The target is the bleomycin resistance protein from Comamonas, or possibly one domain of it. The binding site is a helix rich in alanine, together with nearby strand and loop residues, and the binder is a helical minibinder of 84 residues.

Target sequence: MNEHKPVFISTTPVLASLDMARTVAFYARVLGARTVHAQPGEYAIVSLGGLELHFWACQDPEIPRQTSCRIQVAGIAALHAQCLAENAVHPNGGLRQQPWGTQEFSLLDEDGNCVTFYETHPAAAAA

Starting binder: RSLAEQERELRERLADVRRQVIEALKTFPREEWRENFEIAVAAAMRVMSKAVRRTGSKALQRSLKEIAKESRREFEEAFEELMA

Co-folded model of the target and the binder:
Amino acid sequence: MNEHKPVFISTTPVLASLDMARTVAFYARVLGARTVHAQPGEYAIVSLGGLELHFWACQDPEIPRQTSCRIQVAGIAALHAQCLAENAVHPNGGLRQQPWGTQEFSLLDEDGNCVTFYETHPAAAAA
Amino acid sequence: RSLAEQERELRERLADVRRQVIEALKTFPREEWRENFEIAVAAAMRVMSKAVRRTGSKALQRSLKEIAKESRREFEEAFEELMA
């Protein structure tokens, strides 16, 4: 019997927002996020289907600029093109193969939060 | 902004997306380029179509069909150049 053993199930990124309506609109437009909850001046929640992003109301513009998260996805080429077409790809964070075995790119939102999307993609075998 | 200016801006946006999609393909193994190209083009065109509809401009929406057809041809030409 293994009742009482804790199990870690998921994680939910909490990012900072300087303007809740603008933030919710950005994630809806760029990622197709659906608003789950919006309490202006306090908190907002958007859904990406299998996960949520939370936003707290922030008055310090430096905080979102230092806030980031990483989200594992499938179909990163499509997501990258989607974000490119919405002009939301971080200027220094275009799609790249990483030596640790992911393809990655970064979305930059309007407040400066950086969301890095990654997909497992083993590097080619070393010659 | 005039319709001609809006059409020019849309074509410039599509050209910029095209350039960056082609550059991103180089990060994949060559055998994956065709599939990832087709996926990326379809995604970019869907987004641009939605963006045009959000403008509310019926004139720009009517132009979109021809601009998208032209852009798809330009994407394919750029991909063929990459494969050469």

The binder's first helix lays V17, Q20 and A24 across target residues L84, A85 and L95. Its T27 and the loop that follows reach target Q103 and H121, and its second helix runs along the target from A77 to E86. All structures and binding changes here are computed predictions, unconfirmed by measurement.

## Variant 1: R1G

R1G removes the side chain of the binder's first residue, which has no stable contact with the target. Predicted affinity is essentially unchanged, and the starting design remains the current lead. The glycine makes no lasting contact either, so this position probably matters little. Elsewhere, binder T27 gains a hydrogen bond to the backbone of target Q97, while binder F28 leaves target H121.

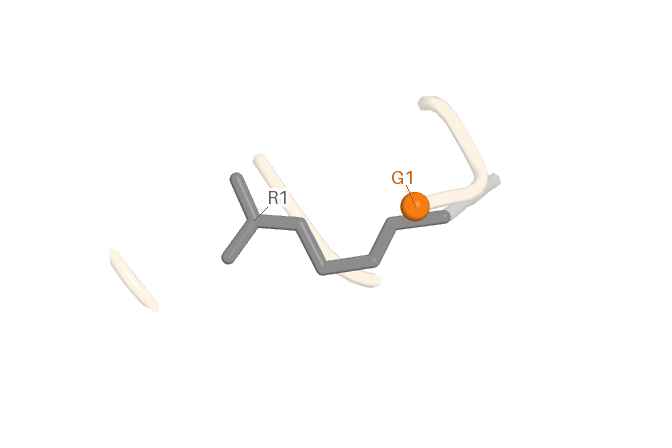
R1G, with the old side chain in gray and the new residue in orange; target residues, blue in the close-ups, are too distant to be drawn here. Throughout, dashed lines are the polar contacts of just the one model drawn; the description keeps to bonds found in a majority of the models.

## Variant 2: A44V

On the binder's second helix, A44 only grazes target A81 and A85. With A44V, predicted affinity increases, and this becomes the current lead. The valine rests against A85, and its extra methyl groups probably fill space over that small side chain. Binder A43 also gains contact with target Q82, while binder M48 leaves A85. Binder R54 moves away from target R29, which may ease repulsion between their positive charges.

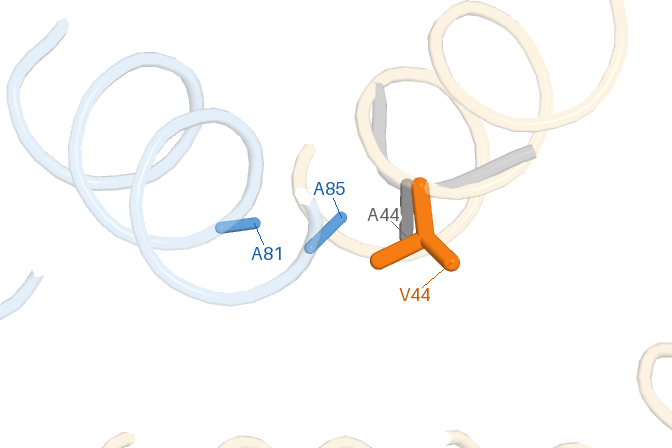
A44V beside target A81 and A85.

## Variant 3: E32F

E32F puts an aromatic ring early in the binder's second helix, where the glutamate hydrogen-bonds to target H121. Predicted affinity decreases sharply, and E32 stays. The binder can no longer be placed reliably on the target, so there are no new contacts to interpret. One possibility is that this position needs a side chain that is comfortable in water.

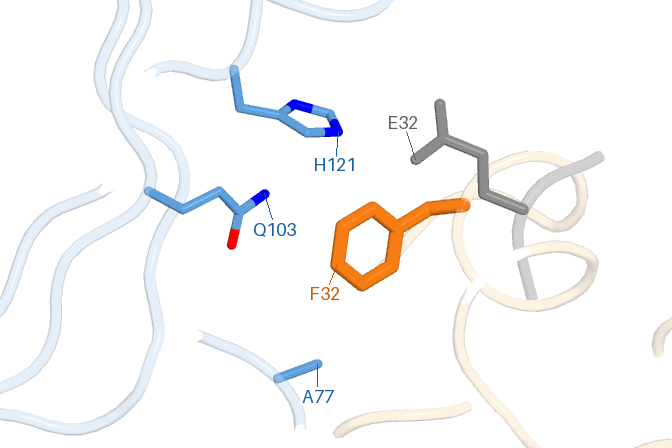
E32F laid onto the earlier design's pose, with target A77, Q103 and H121.

## Variant 4: V44F

V44F enlarges the binder valine that sits against target A85. The result is a decrease in predicted affinity, so the valine is kept. Phenylalanine still touches A85, but neighbouring binder A43 loses its contact with target Q82. The space here seems to suit a small branched side chain, whereas a ring may prop the helices apart.

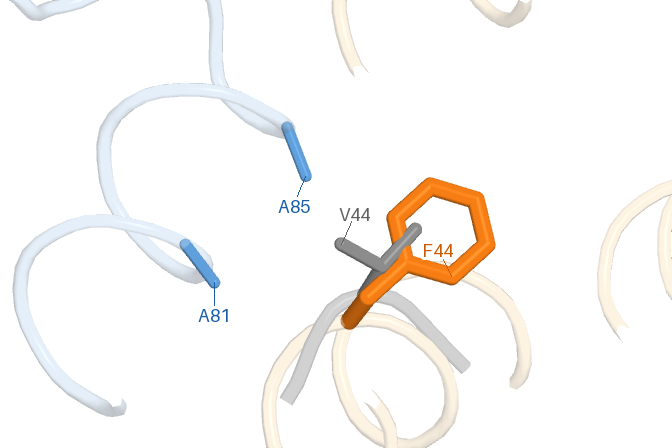
V44F with target A81 and A85.

## Variant 5: E32L

E32L replaces the binder's hydrogen-bond partner for target H121 with a hydrocarbon side chain of similar size. Predicted affinity decreases by a large margin, and the change is dropped. The model gives no dependable arrangement for the complex. Since leucine fares like the larger phenylalanine, lost polarity is a likelier cause than bulk alone.

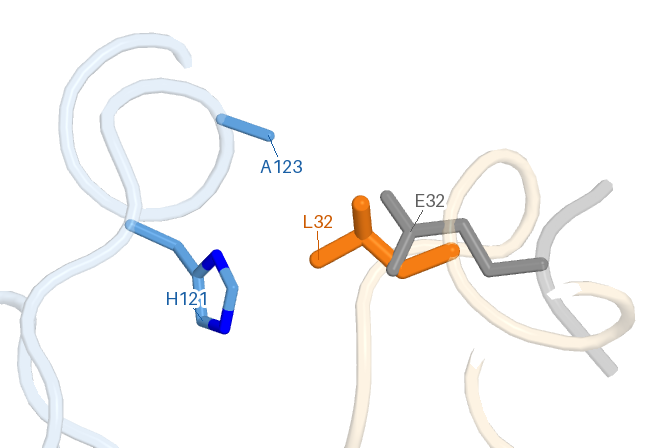
E32L near target H121 and A123.

## Variant 6: A40S

Binder A40, on the second helix, lies at the edge of contact with target A77 and A81, and A40S adds a hydroxyl to it. Predicted affinity increases, so S40 joins V44 in the current lead. The serine hydrogen-bonds to the backbone of A77, which probably outweighs the loss of contact between binder V44 and target A85. Alanine side chains offer no polar partners, but a short polar residue can reach the backbone between them.

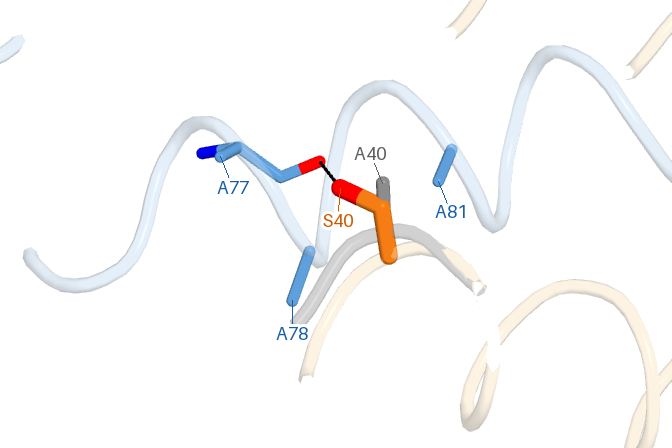
A40S facing target A77, A78 and A81.

## Variant 7: V21T

V21T swaps a methyl for a hydroxyl on the binder's first helix, where the valine brushes target A81 and L84. Predicted affinity holds about level, and the current lead keeps V21. Threonine has nearly the same shape and makes the same marginal contacts, so it may be too lightly engaged for its polarity to matter.

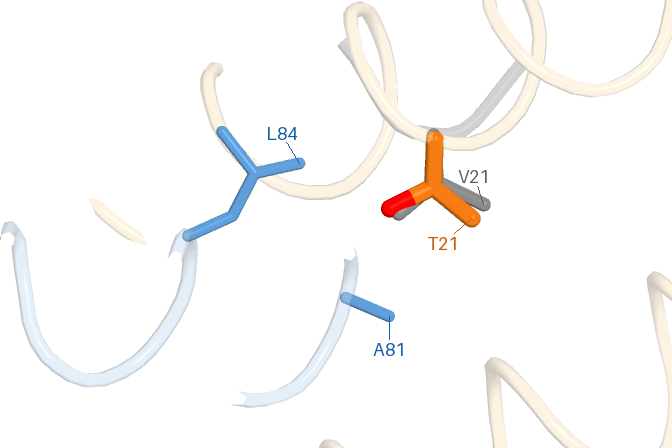
V21T alongside target A81 and L84.

## Variant 8: Q20Y

Binder Q20 lies against target L84, and Q20Y replaces its flexible amide side chain with a phenol. Predicted affinity decreases, leaving the current lead as it is. Tyrosine keeps the L84 contact, but binder S40 loses its bond to target A77. Binder R13 also moves its hydrogen bond from the backbone of target L84, its partner in the current lead, to that of A85, and leaves target N87. The rigid ring may shift how the binder sits.

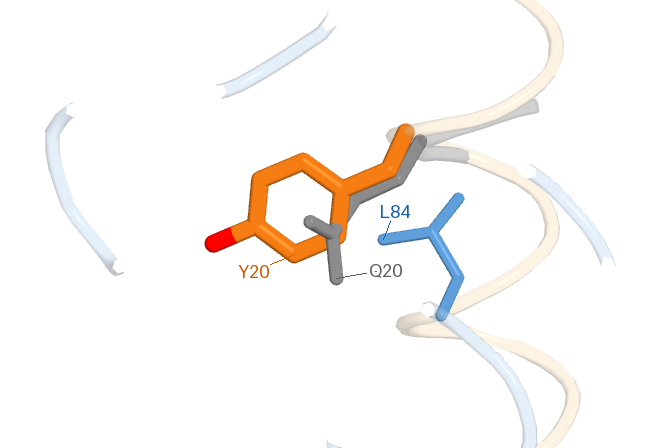
Q20Y next to target L84.

## Variant 9: S40W

S40W puts the largest side chain where the binder's serine bonds to the backbone of target A77. A steep decrease in predicted affinity follows, and S40 is retained. No trustworthy binding geometry emerges. The hydroxyl is gone, and a position this close to the target backbone probably has no room for an indole.

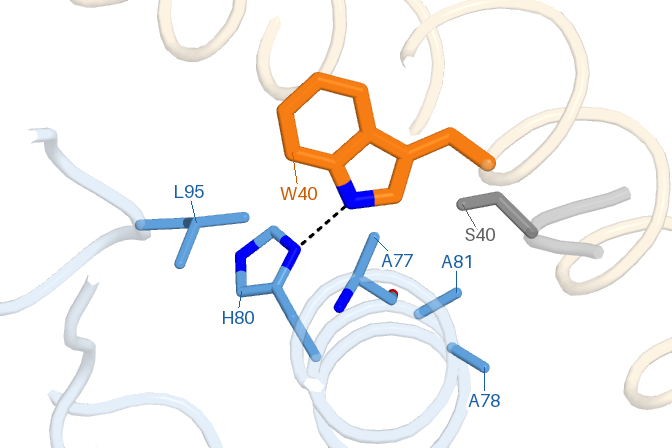
S40W among target A77, A78, H80, A81 and L95.

## Variant 10: T27I

At the end of the binder's first helix, T27 touches target R96 and hydrogen-bonds to target Q103 through both side chain and backbone. T27I leaves predicted affinity much the same and is not carried forward. Isoleucine lies against target L95, R96 and Q103 without those hydrogen bonds, so added packing plausibly offsets their loss. Binder R13 also bonds to the backbone of target A85, and binder V44 regains contact with that residue.

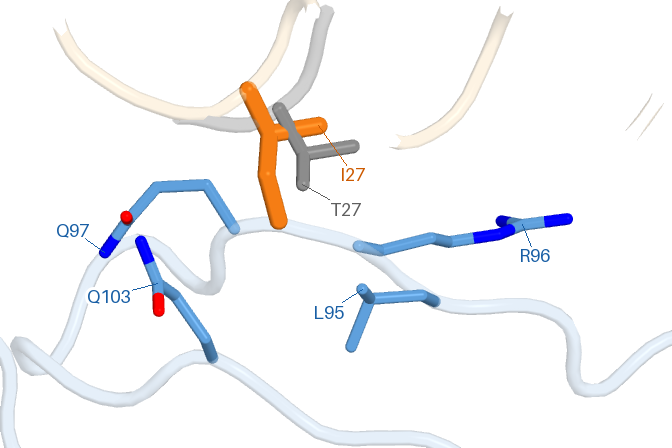
T27I with target L95, R96, Q97 and Q103.

## Variant 11: A24K

A24K introduces a long, charged side chain on the binder's first helix, where alanine nestles against target L95. Predicted affinity decreases greatly, so the alanine stays. The modelled complex is too uncertain to read contacts from. Most likely lysine cannot fit this close approach, or pays heavily for burying its charge beside a leucine.

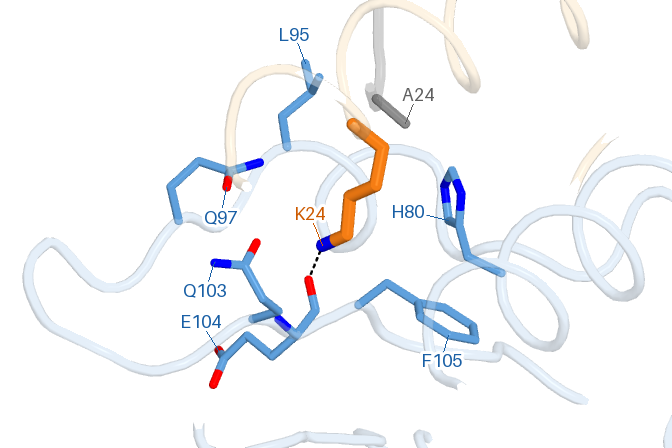
A24K with target H80, L95, Q97, Q103, E104 and F105.

## Variant 12: R46S

R46S shortens an arginine on the binder's second helix that only just reaches target Q82. There is no appreciable shift in predicted affinity, and R46 remains. Serine has no persistent target contact and the rest of the interface is undisturbed, suggesting that the arginine contributes little.

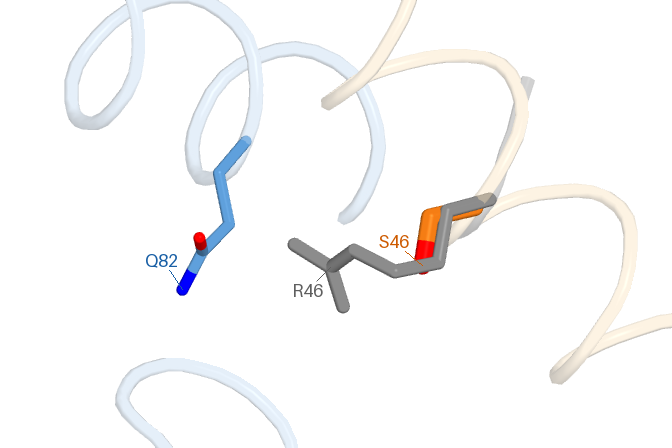
R46S near target Q82.

## Variant 13: I39A

Binder I39, on the second helix, leans on target A78, and I39A trims it to a methyl group. Predicted affinity increases, and the current lead now carries A39, S40 and V44. The alanine scarcely reaches A78, but binder V21 now meets target A81 and binder V44 returns to target A85. Binder R13 switches its backbone partner from target L84 to A85 and leaves target N87. Removing bulk may let the binder settle closer elsewhere, so the isoleucine could have been acting as a wedge.

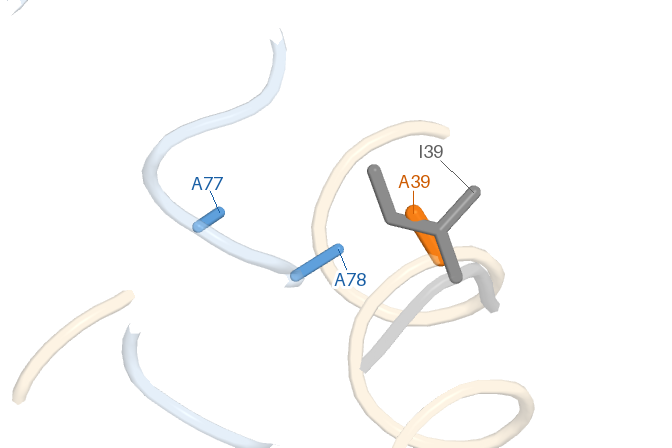
I39A opposite target A77 and A78.

## Variant 14: Q20M

Q20M exchanges the binder glutamine on target L84 for a flexible, nonpolar side chain of similar length. Predicted affinity is about the same, so Q20 stays. Methionine keeps the L84 contact, while binder R13 picks up target N87 and binder T27 loses target R96. Taken with the tyrosine result, this suggests that size and flexibility count for more here than polarity.

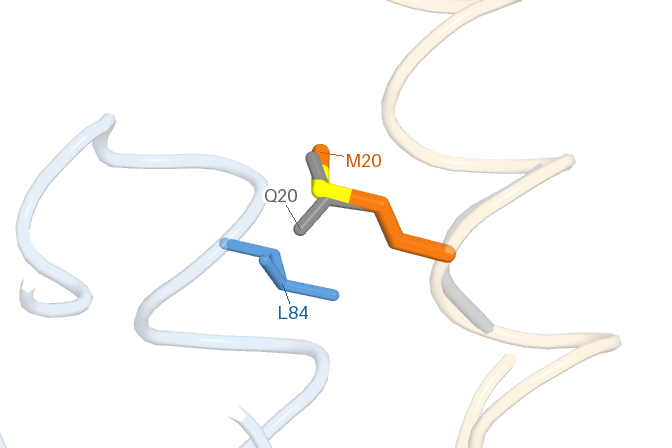
Q20M beside target L84.

## Variant 15: E32D

In the current lead, binder E32 both hydrogen-bonds to target H121 and rests against it. E32D keeps the charge on a shorter side chain. Predicted affinity hardly moves, and the glutamate is retained. Aspartate makes no consistent target contact, while binder F28 gains one with target I76. The bond to H121 thus appears dispensable, and its loss alone is unlikely to explain the phenylalanine and leucine results.

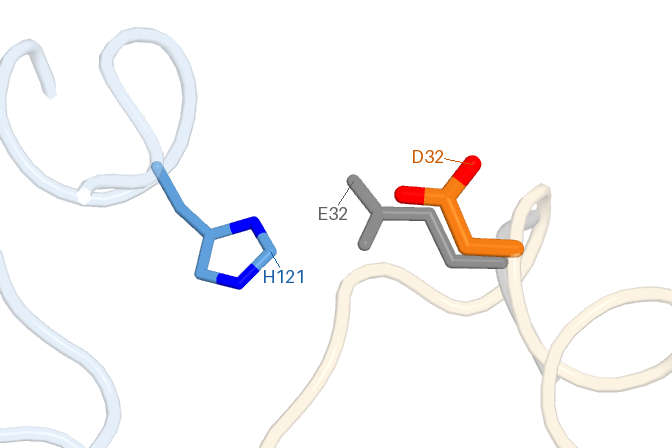
E32D with target H121.

## Variant 16: A43I

A43I adds branched bulk to the binder's second helix, where alanine touches target A78 and Q82. This decreases predicted affinity, and A43 is kept. Isoleucine touches the same residues, but binder V21 and V44 lose target A81 and A85, respectively, and binder R54 nears the like charge of target R29. Binder R13 shifts its bond to the backbone of target L84, and binder F28 gains target I76. Much of this reverses the effects of I39A, as though the larger side chain were lifting the binder.

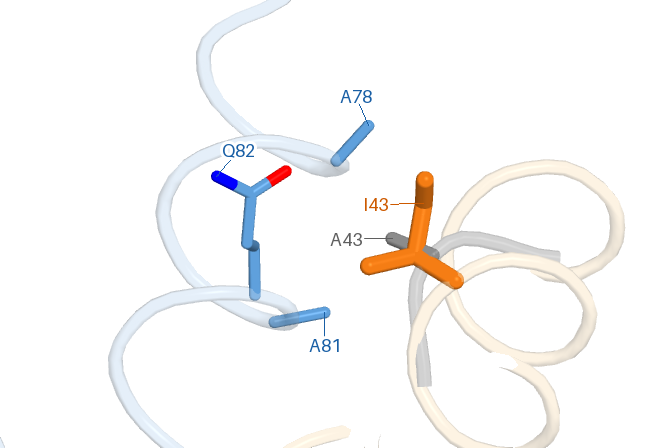
A43I facing target A78, A81 and Q82.

## Variant 17: E32Q

E32Q removes the charge but keeps the shape of the binder glutamate that touches and hydrogen-bonds to target H121. Predicted affinity is effectively unchanged, and the current lead stands. Glutamine preserves both interactions, and binder F28 adds contact with target I76. Across all the variants at this position, the shared requirement seems to be polarity, with charge optional.

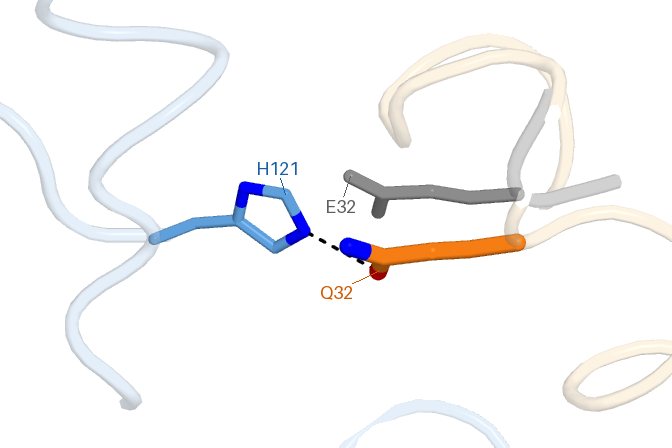
E32Q next to target H121.

## The final design and what the target wants

The best design combines I39A, A40S and A44V. Its predicted affinity is far higher than that of the starting binder, and its interface is modelled with confidence.

Final binder: RSLAEQERELRERLADVRRQVIEALKTFPREEWRENFEASVAAVMRVMSKAVRRTGSKALQRSLKEIAKESRREFEEAFEELMA

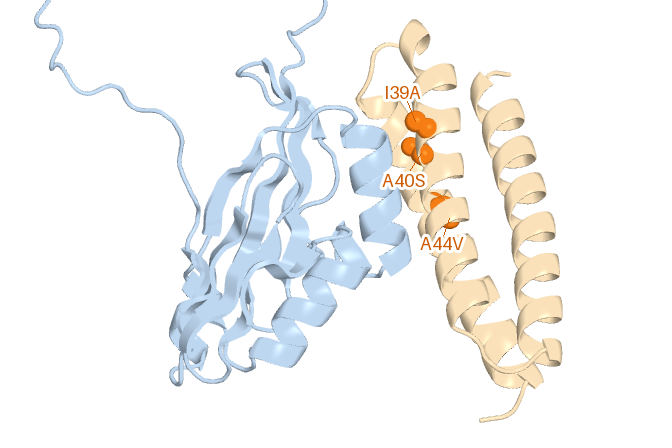
The whole final complex, with the target in pale blue, the binder in pale orange and the side chains that differ from the start as orange spheres.

The predictions favor a binder that lies close to the target's alanine-rich helix, using compact side chains on its own second helix. That means alanine at binder positions 39 and 43, near target A78, and serine at 40 to bond to the backbone of target A77. Valine at 44 covers target A81 and A85, doing better than either alanine or phenylalanine. Binder N36 and V47 flank this patch, though neither is varied here.

On the first helix, binder R13, V17, Q20 and V21 engage the target's A81, L84 and A85 surface, with a flexible glutamine or methionine favored at 20. Binder A24 fits against target L95, and position 27 can meet target Q103 with either threonine or isoleucine. In the loop, the untested F28 touches target A77, L95, Q103 and H121, and P29 also meets H121. Binder position 32 is best kept polar, as glutamate, aspartate or glutamine.

The predictions disfavor bulky side chains at binder positions 39, 40 and 43, aromatic rings at 20 and 44, lysine at 24, and hydrophobic residues at 32. On this surface, a larger side chain can keep its own contacts while costing others theirs, so each change is best judged by how the whole binder sits.